Interviewer: The target is a cupin domain-containing protein from Bacteroidota: MTQLFNTIKDTGFEGITVKKLAEHEAYEIVLITLEGGAKIPSHVANRDAQLVMLEGRIKFHIEDETYDLSSQQTIHFDKNITHWVEAEEDSKFVLVK

The starting nanobody, numbered sequentially, is: QVQLQESGGGLVQAGGSLRLSCAASGSTSGIHRMGWYRQAPGKEREFVAGIYLVGMIFYADSVKGRFTISRDNAKNTVYLQMNSLKPEDTAVYYCAVGQSERIRSFGGVEESMDYWGQGTQVTVSS

Co-folded model of the target and the binder:
């Protein structure tokens, strides 16, 4: 059944919001939004992921490297690798896992 | 309403291991995160480890490399494997769950958690 979702469009930037957009045996899609200046502290993911920037600008810190990410850029990272994120401005991205 | 039941606490010698379990029952749909907190006598409750439905895992610095959090989605159960235990790990360990998608602090004490267990005592002797 075809369904239209407005979740990404309608999710704002107050604080940090984490929403599961889709879940399937083969994959899941997660929306993350951050208010400018917000940080997600050091953590690991339980699955390999592709991060797809939709809006804004973040610094993605992993393995002593820092990547500046903005709209339409993507980055892959492996599970169990420590990383953290800080938003330079109101930011929105999805993770495909 | 969600009910949480911890188990697996006890007395153990320094260097030993324990595995805590926390089973959630009741209105468990919408649980977004589950975690472990601990409180030693005379201290504030502190974050130990958390696991989010979306797969993010957080640890307090004091337990990194020694403790492992995991989740069994089919049983709505979260586990805390505690290895290389130290006398400083002695505390009542509480399971907590949150249902809010909005996060104000990752791993902060009591922030954003909606339901708490009764606690289980862990005692590490020297």

Designer: All structures and outcomes here come from computation, not from experiment.

Interviewer: The first trial is F58L, in the binder's CDR2. What happens?

Designer: F58 rests against target I40, P41 and H43. The substitution comes out behind in the prediction. Leucine keeps only H43, probably because it cannot span the surface that the ring covers.

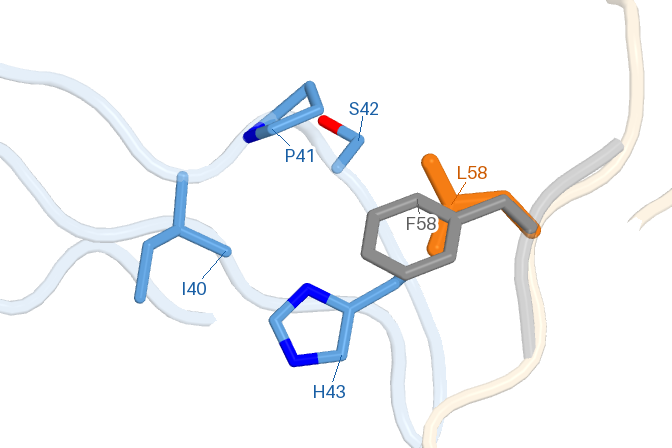
F58L beside target I40, P41 and H43, with the old side chain gray, the new one orange and target residues blue. Throughout, dashed lines are the polar contacts of just the one model drawn; the discussion ignores those that don't recur across predictions.

Interviewer: And F58Y, which offers those same three residues another aromatic ring?

Designer: It also comes out behind, again holding only target H43. Being aromatic is apparently not enough, and the added hydroxyl may fit this patch poorly.

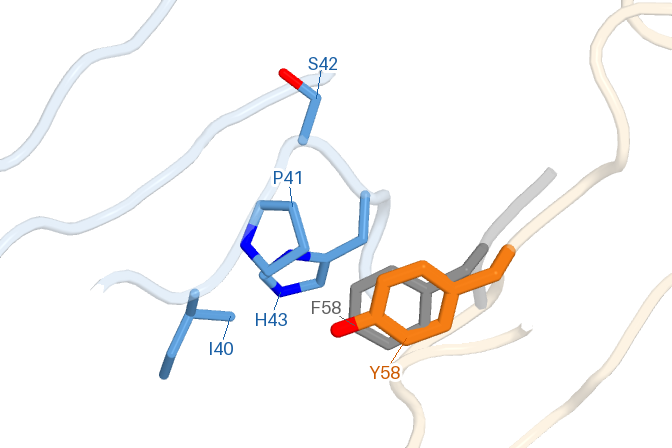
F58Y with target I40, P41, S42 and H43.

Interviewer: What about G55D+F58L?

Designer: Besides changing the ring, this replaces G55, whose backbone hydrogen-bonds to that of target N46. The prediction puts the pair behind. No reliable pose emerges, and since F58L already loses alone, the aspartate's share is unclear.

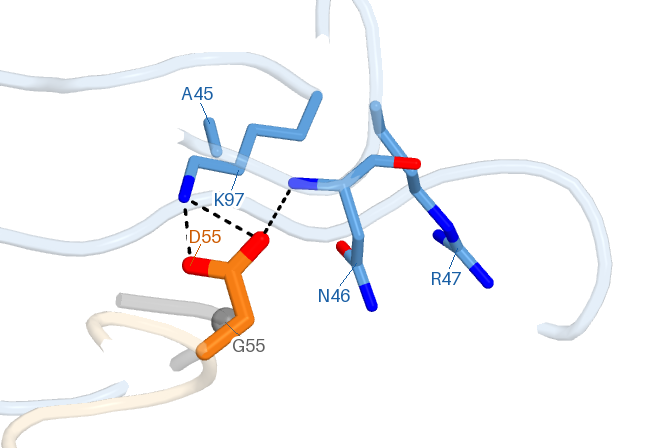
G55D near target A45, N46, R47 and K97.

Interviewer: How does I57P+F106D fare?

Designer: I57 lies against target V44 and shares a backbone hydrogen bond with it, while F106, in CDR3, covers target I16, I40 and P41. This variant comes out far behind, with no trustworthy placement. Proline lacks a backbone NH and aspartate brings charge to a nonpolar patch, so either could be responsible.

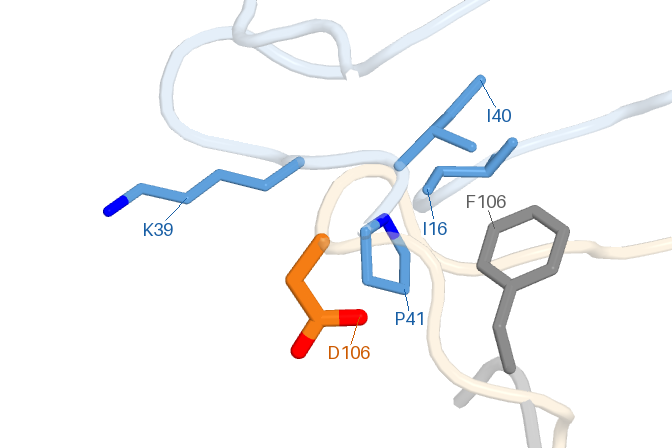
F106D, laid onto the earlier design's pose, with target I16, I40 and P41.

Interviewer: What does G55N+E101G+R102Y do?

Designer: G55 bonds to target N46. E101 pairs with the backbone of target V18 and forms a salt bridge with target K19, and R102 forms another with target E14. The result lands far behind in the prediction. Its pose is uncertain, but removing both charges and loosening the backbone with glycine are plausible costs.

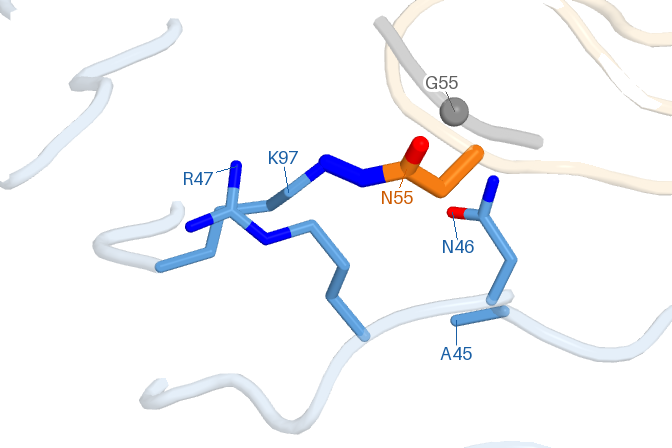
G55N near target A45, N46, R47 and K97.

Interviewer: And G55I+F58Y?

Designer: The old residues meet target N46 and the I40, P41 and H43 patch. Together the substitutions come out far behind, without a dependable pose. F58Y alone costs less, which suggests that a branched side chain at 55 adds a problem of room or backbone shape.

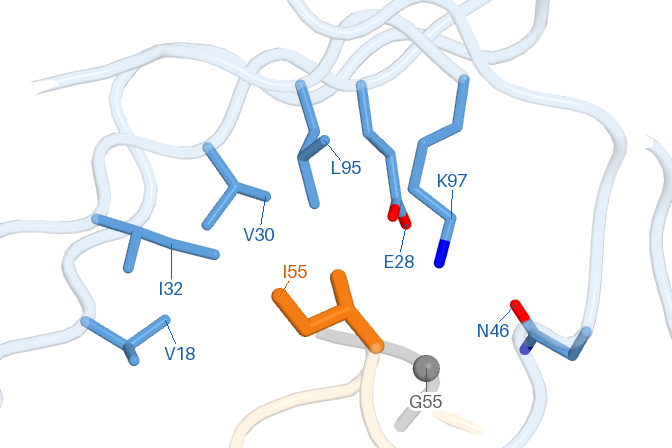
G55I with target residues including V30, N46 and K97.

Interviewer: What about G55F+M56H+I103F?

Designer: Next to G55 and its backbone bond, M56 touches target V18 and H43. I103 also touches V18 and pairs with the backbone of target I16. The trio comes out behind and cannot be placed with confidence. Three new rings may crowd the interface, though none is tested separately.

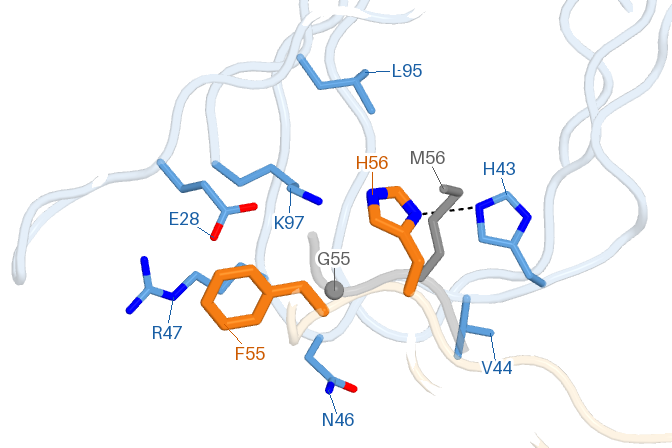
G55F+M56H with target residues including H43, V44 and N46.

Interviewer: How does H32K+L53Y+R102T fare?

Designer: The binder's H32, in CDR1, grazes target V18, L53 leans on target K20, and R102 has its salt bridge to target E14. This one comes out ahead in the prediction and replaces the starting design as the baseline. Y53 lies against K20 and adds hydrogen bonds to it, K32 makes no lasting contact, and T102 brushes target E14, I16 and T17. The tyrosine's bonds may help, but the credit belongs to the group.

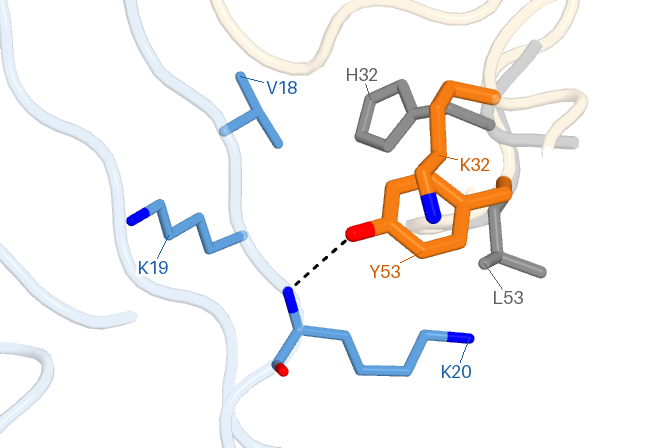
L53Y+H32K with target V18, K19 and K20.

Interviewer: What happens with R104K+G107A in CDR3?

Designer: R104 only skims target E14, and G107 has no stable contact. The pair comes out ahead and is carried forward. K104 lightly touches target G15 and I16, while A107 stays out of contact. Y53 loses its backbone bond to target K20 and M56 a contact with target I40, so the contacts do not explain the gain.

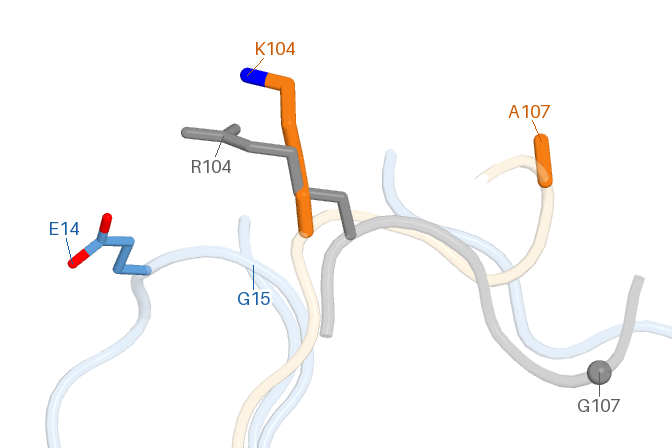
R104K+G107A near target E14 and G15.

Interviewer: And E101Q?

Designer: In this baseline, E101 pairs with the backbone of target V18 and rests on target K19. Glutamine comes out behind in the prediction, although it keeps both contacts. A negative charge near that lysine may be useful even without a steady salt bridge.

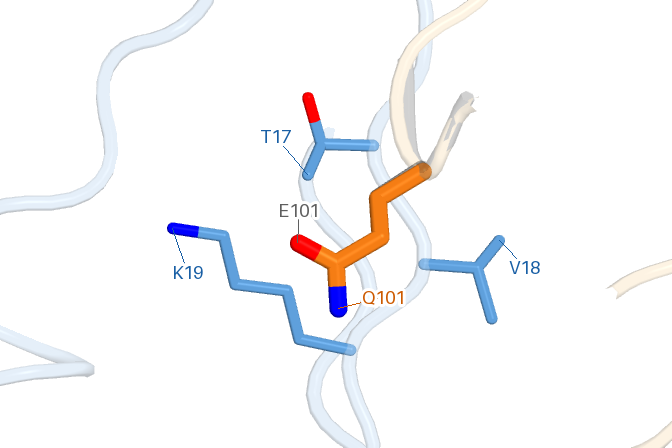
E101Q beside target T17, V18 and K19.

Interviewer: What does Y53F+M56F do?

Designer: Y53 sits against target K20, and M56 against target V18 and H43. The prediction places this pair behind the baseline. F53 hardly reaches K20, and F56 keeps H43 but trades V18 for target I32 and L95. Either the missing hydroxyl or the loss of methionine's flexible fit could matter.

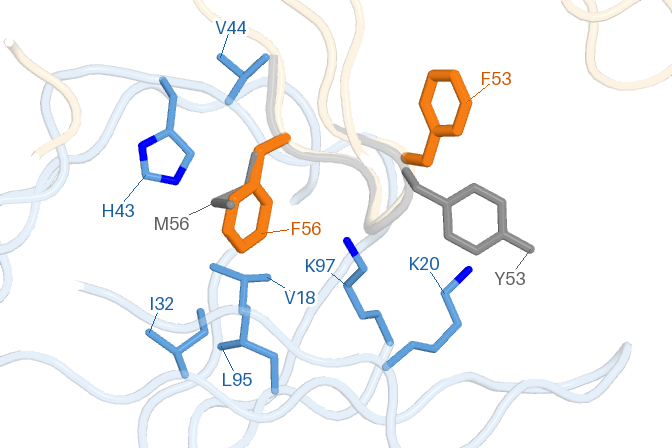
M56F+Y53F with target residues including K20, I32, H43 and L95.

Interviewer: Y53L+T102R+K104R restores three starting residues. How does it compare?

Designer: Y53 contacts target K20, T102 now hydrogen-bonds to target T17, and K104 grazes target G15 and I16. The reversal comes out far behind. R102 regains the salt bridge to target E14, L53 makes a backbone bond to K20, and I103 regains target V18. However, R104 has no steady partner, the T17 bond goes, and F58 slips off target I40. The recovered contacts apparently cannot make up for those losses.

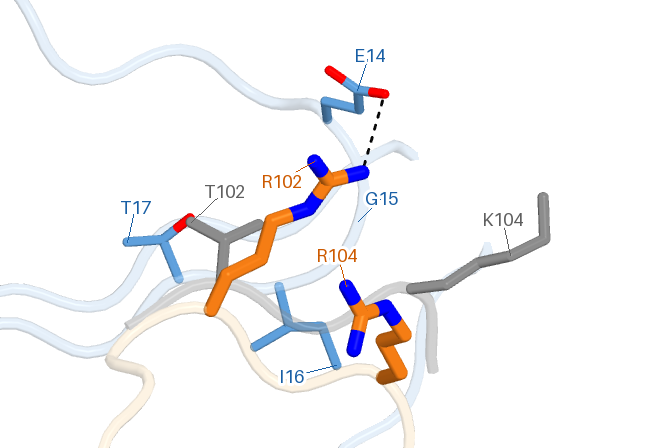
T102R+K104R with target E14, G15, I16 and T17.

Interviewer: What about F58V?

Designer: F58 still covers target I40, P41 and H43. Valine comes out far behind in the prediction. It reaches only P41, G55 loses its bond to target N46, and I57 lets go of target V44. Taken with the leucine and tyrosine results, this suggests that phenylalanine fits closely and helps seat the neighboring backbone.

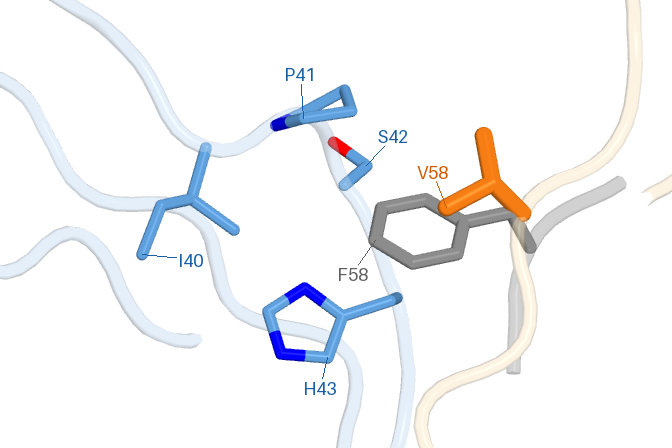
F58V with target I40, P41, S42 and H43.

Interviewer: And Y53R+V54L+F58Q?

Designer: Y53 and F58 hold their usual partners, while V54 nestles against target V18, K20 and V30, its backbone bonded to target K97. This set falls far behind. R53 puts a positive charge beside K20, L54 keeps only V18 and V30, and Q58 retains just target P41. Repulsion and lost packing probably both contribute.

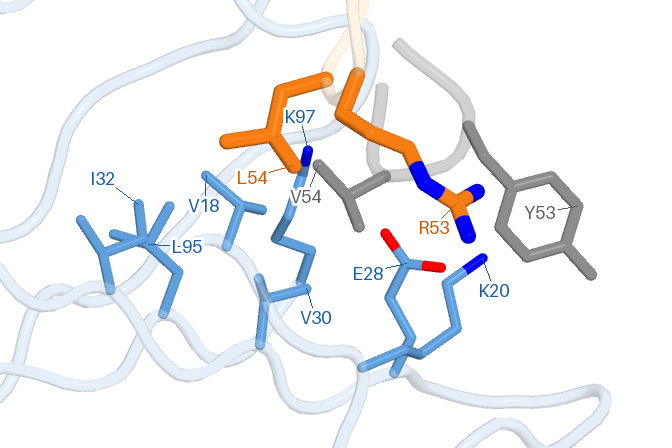
V54L+Y53R with target residues including V18, K20, V30 and K97.

Interviewer: What happens with M34T, in CDR1?

Designer: M34 has no sustained contact with the target. The substitution comes out ahead in the prediction and joins the baseline. T34 makes no such contact either, so any explanation, such as a change in how the loops are supported, is a guess.

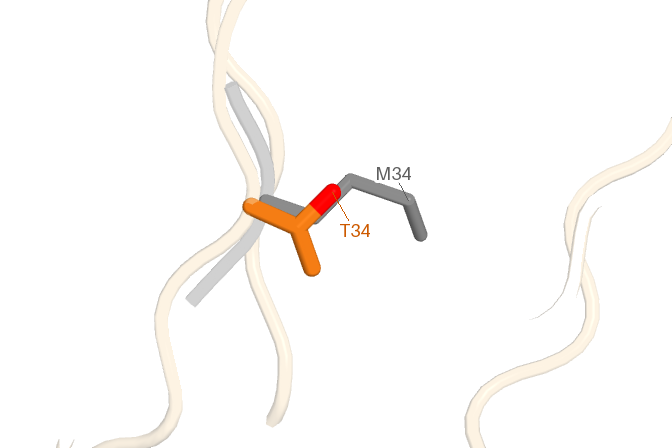
M34T, with no target residue close enough to be drawn.

Interviewer: How does R33A+Y52L+V109L fare?

Designer: None of these binder residues steadily touches the target. The combination comes out behind. L52 just reaches target V18, while A33 and L109 remain unengaged. M56 shifts from V18 to target I40 and V54 picks up target K19, hinting at an unfavorable rearrangement of CDR2.

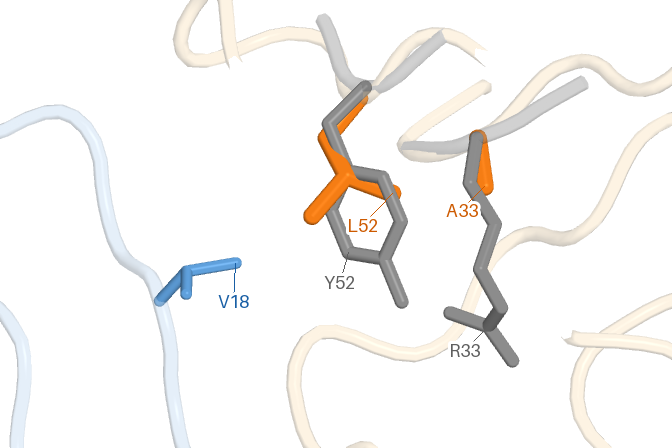
Y52L+R33A with target V18.

Interviewer: What about G55Y+I57P+F58G?

Designer: These positions supply the backbone bonds to target N46 and V44 and the ring over target I40, P41 and H43. The prediction leaves the variant far behind. Y55 merely brushes N46, P57 and G58 hold nothing, and both V54 and M56 lose target V18. Much of CDR2's modelled grip seems to go at once.

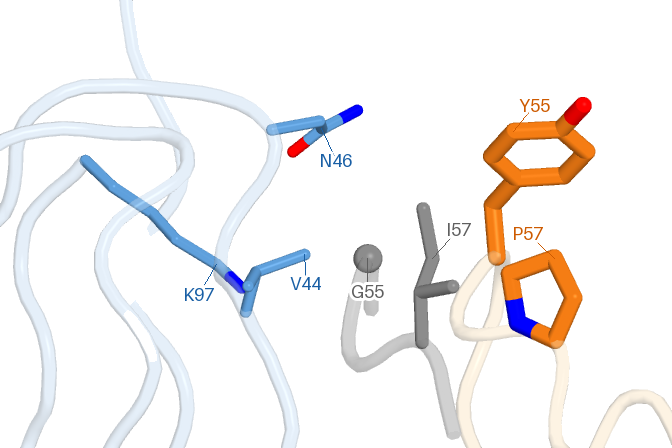
G55Y+I57P with target V44, N46 and K97.

Interviewer: And Y52L by itself?

Designer: Y52 has no steady target partner. Alone, the substitution comes out far behind, a larger drop than in the earlier combination. Again L52 grazes target V18, and M56 moves from V18 to target I40. That shift therefore follows from Y52L, and the tyrosine may serve to brace the loop.

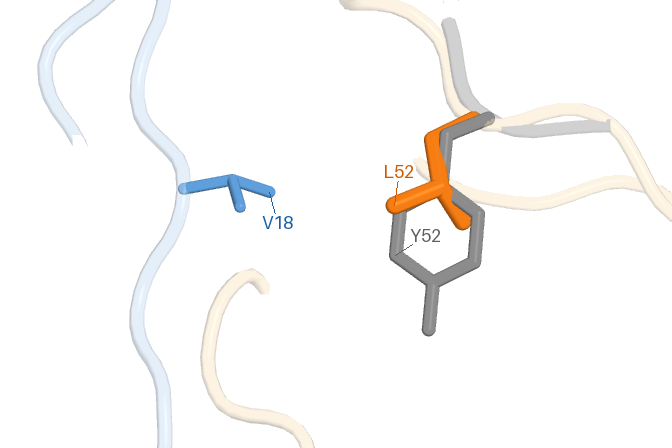
Y52L beside target V18.

Interviewer: What does V109L+S112E do?

Designer: Neither CDR3 residue makes lasting contact with the target. The pair comes out far behind in the prediction. The new side chains make none either, but T102 loses its bond to target T17 and M56 gains target I40. An altered loop shape is possible, though the contacts say little about the size of the drop.

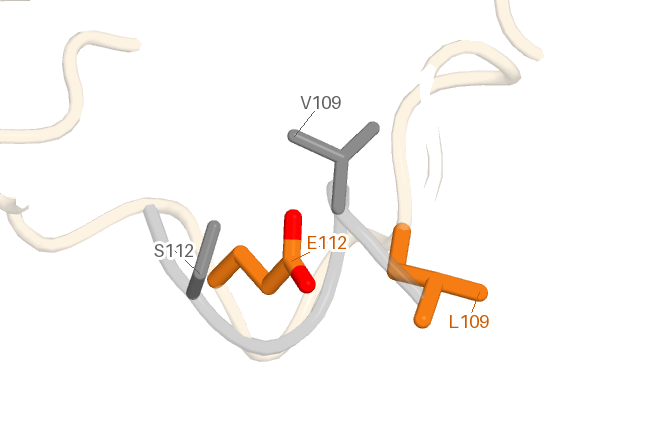
V109L+S112E, with the old binder laid onto the new pose and no target residue near enough to draw.

Interviewer: Which design is best overall?

Designer: The one carrying H32K+M34T+L53Y+R102T+R104K+G107A. It comes out far ahead of the start, with a confidently predicted interface: QVQLQESGGGLVQAGGSLRLSCAASGSTSGIKRTGWYRQAPGKEREFVAGIYYVGMIFYADSVKGRFTISRDNAKNTVYLQMNSLKPEDTAVYYCAVGQSETIKSFAGVEESMDYWGQGTQVTVSS

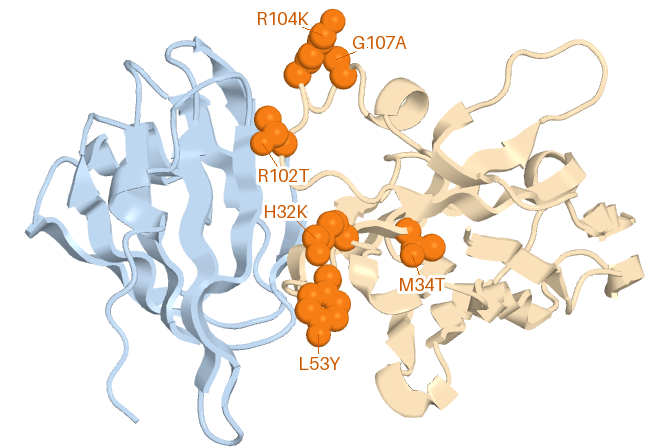
The final complex, with the target pale blue, the binder pale orange and side chains that differ from the start as orange spheres.

Interviewer: What does this target want from a binder?

Designer: The predictions favor backbone pairing in two places: binder G55 and I57 with target N46 and V44, and binder E101 and I103 with target V18 and I16. Nonpolar side chains fill in around these bonds, with V54 and M56 on target V18, and F58 and F106 on target I40 and P41. Phenylalanine at 58 has the clearest support, and single substitutions also favor a negative charge at 101, tyrosine at 52 and threonine at 34. Y53 against target K20 and T102 bonded to target T17 are favored too, though only as parts of combinations.

They argue against shrinking F58 or adding a hydroxyl to it. Less directly, they disfavor a side chain at 55, proline at 57, a positive charge at 53 and an acid at 106. Positions without direct contacts also deserve care, since changes there move the prediction in both directions.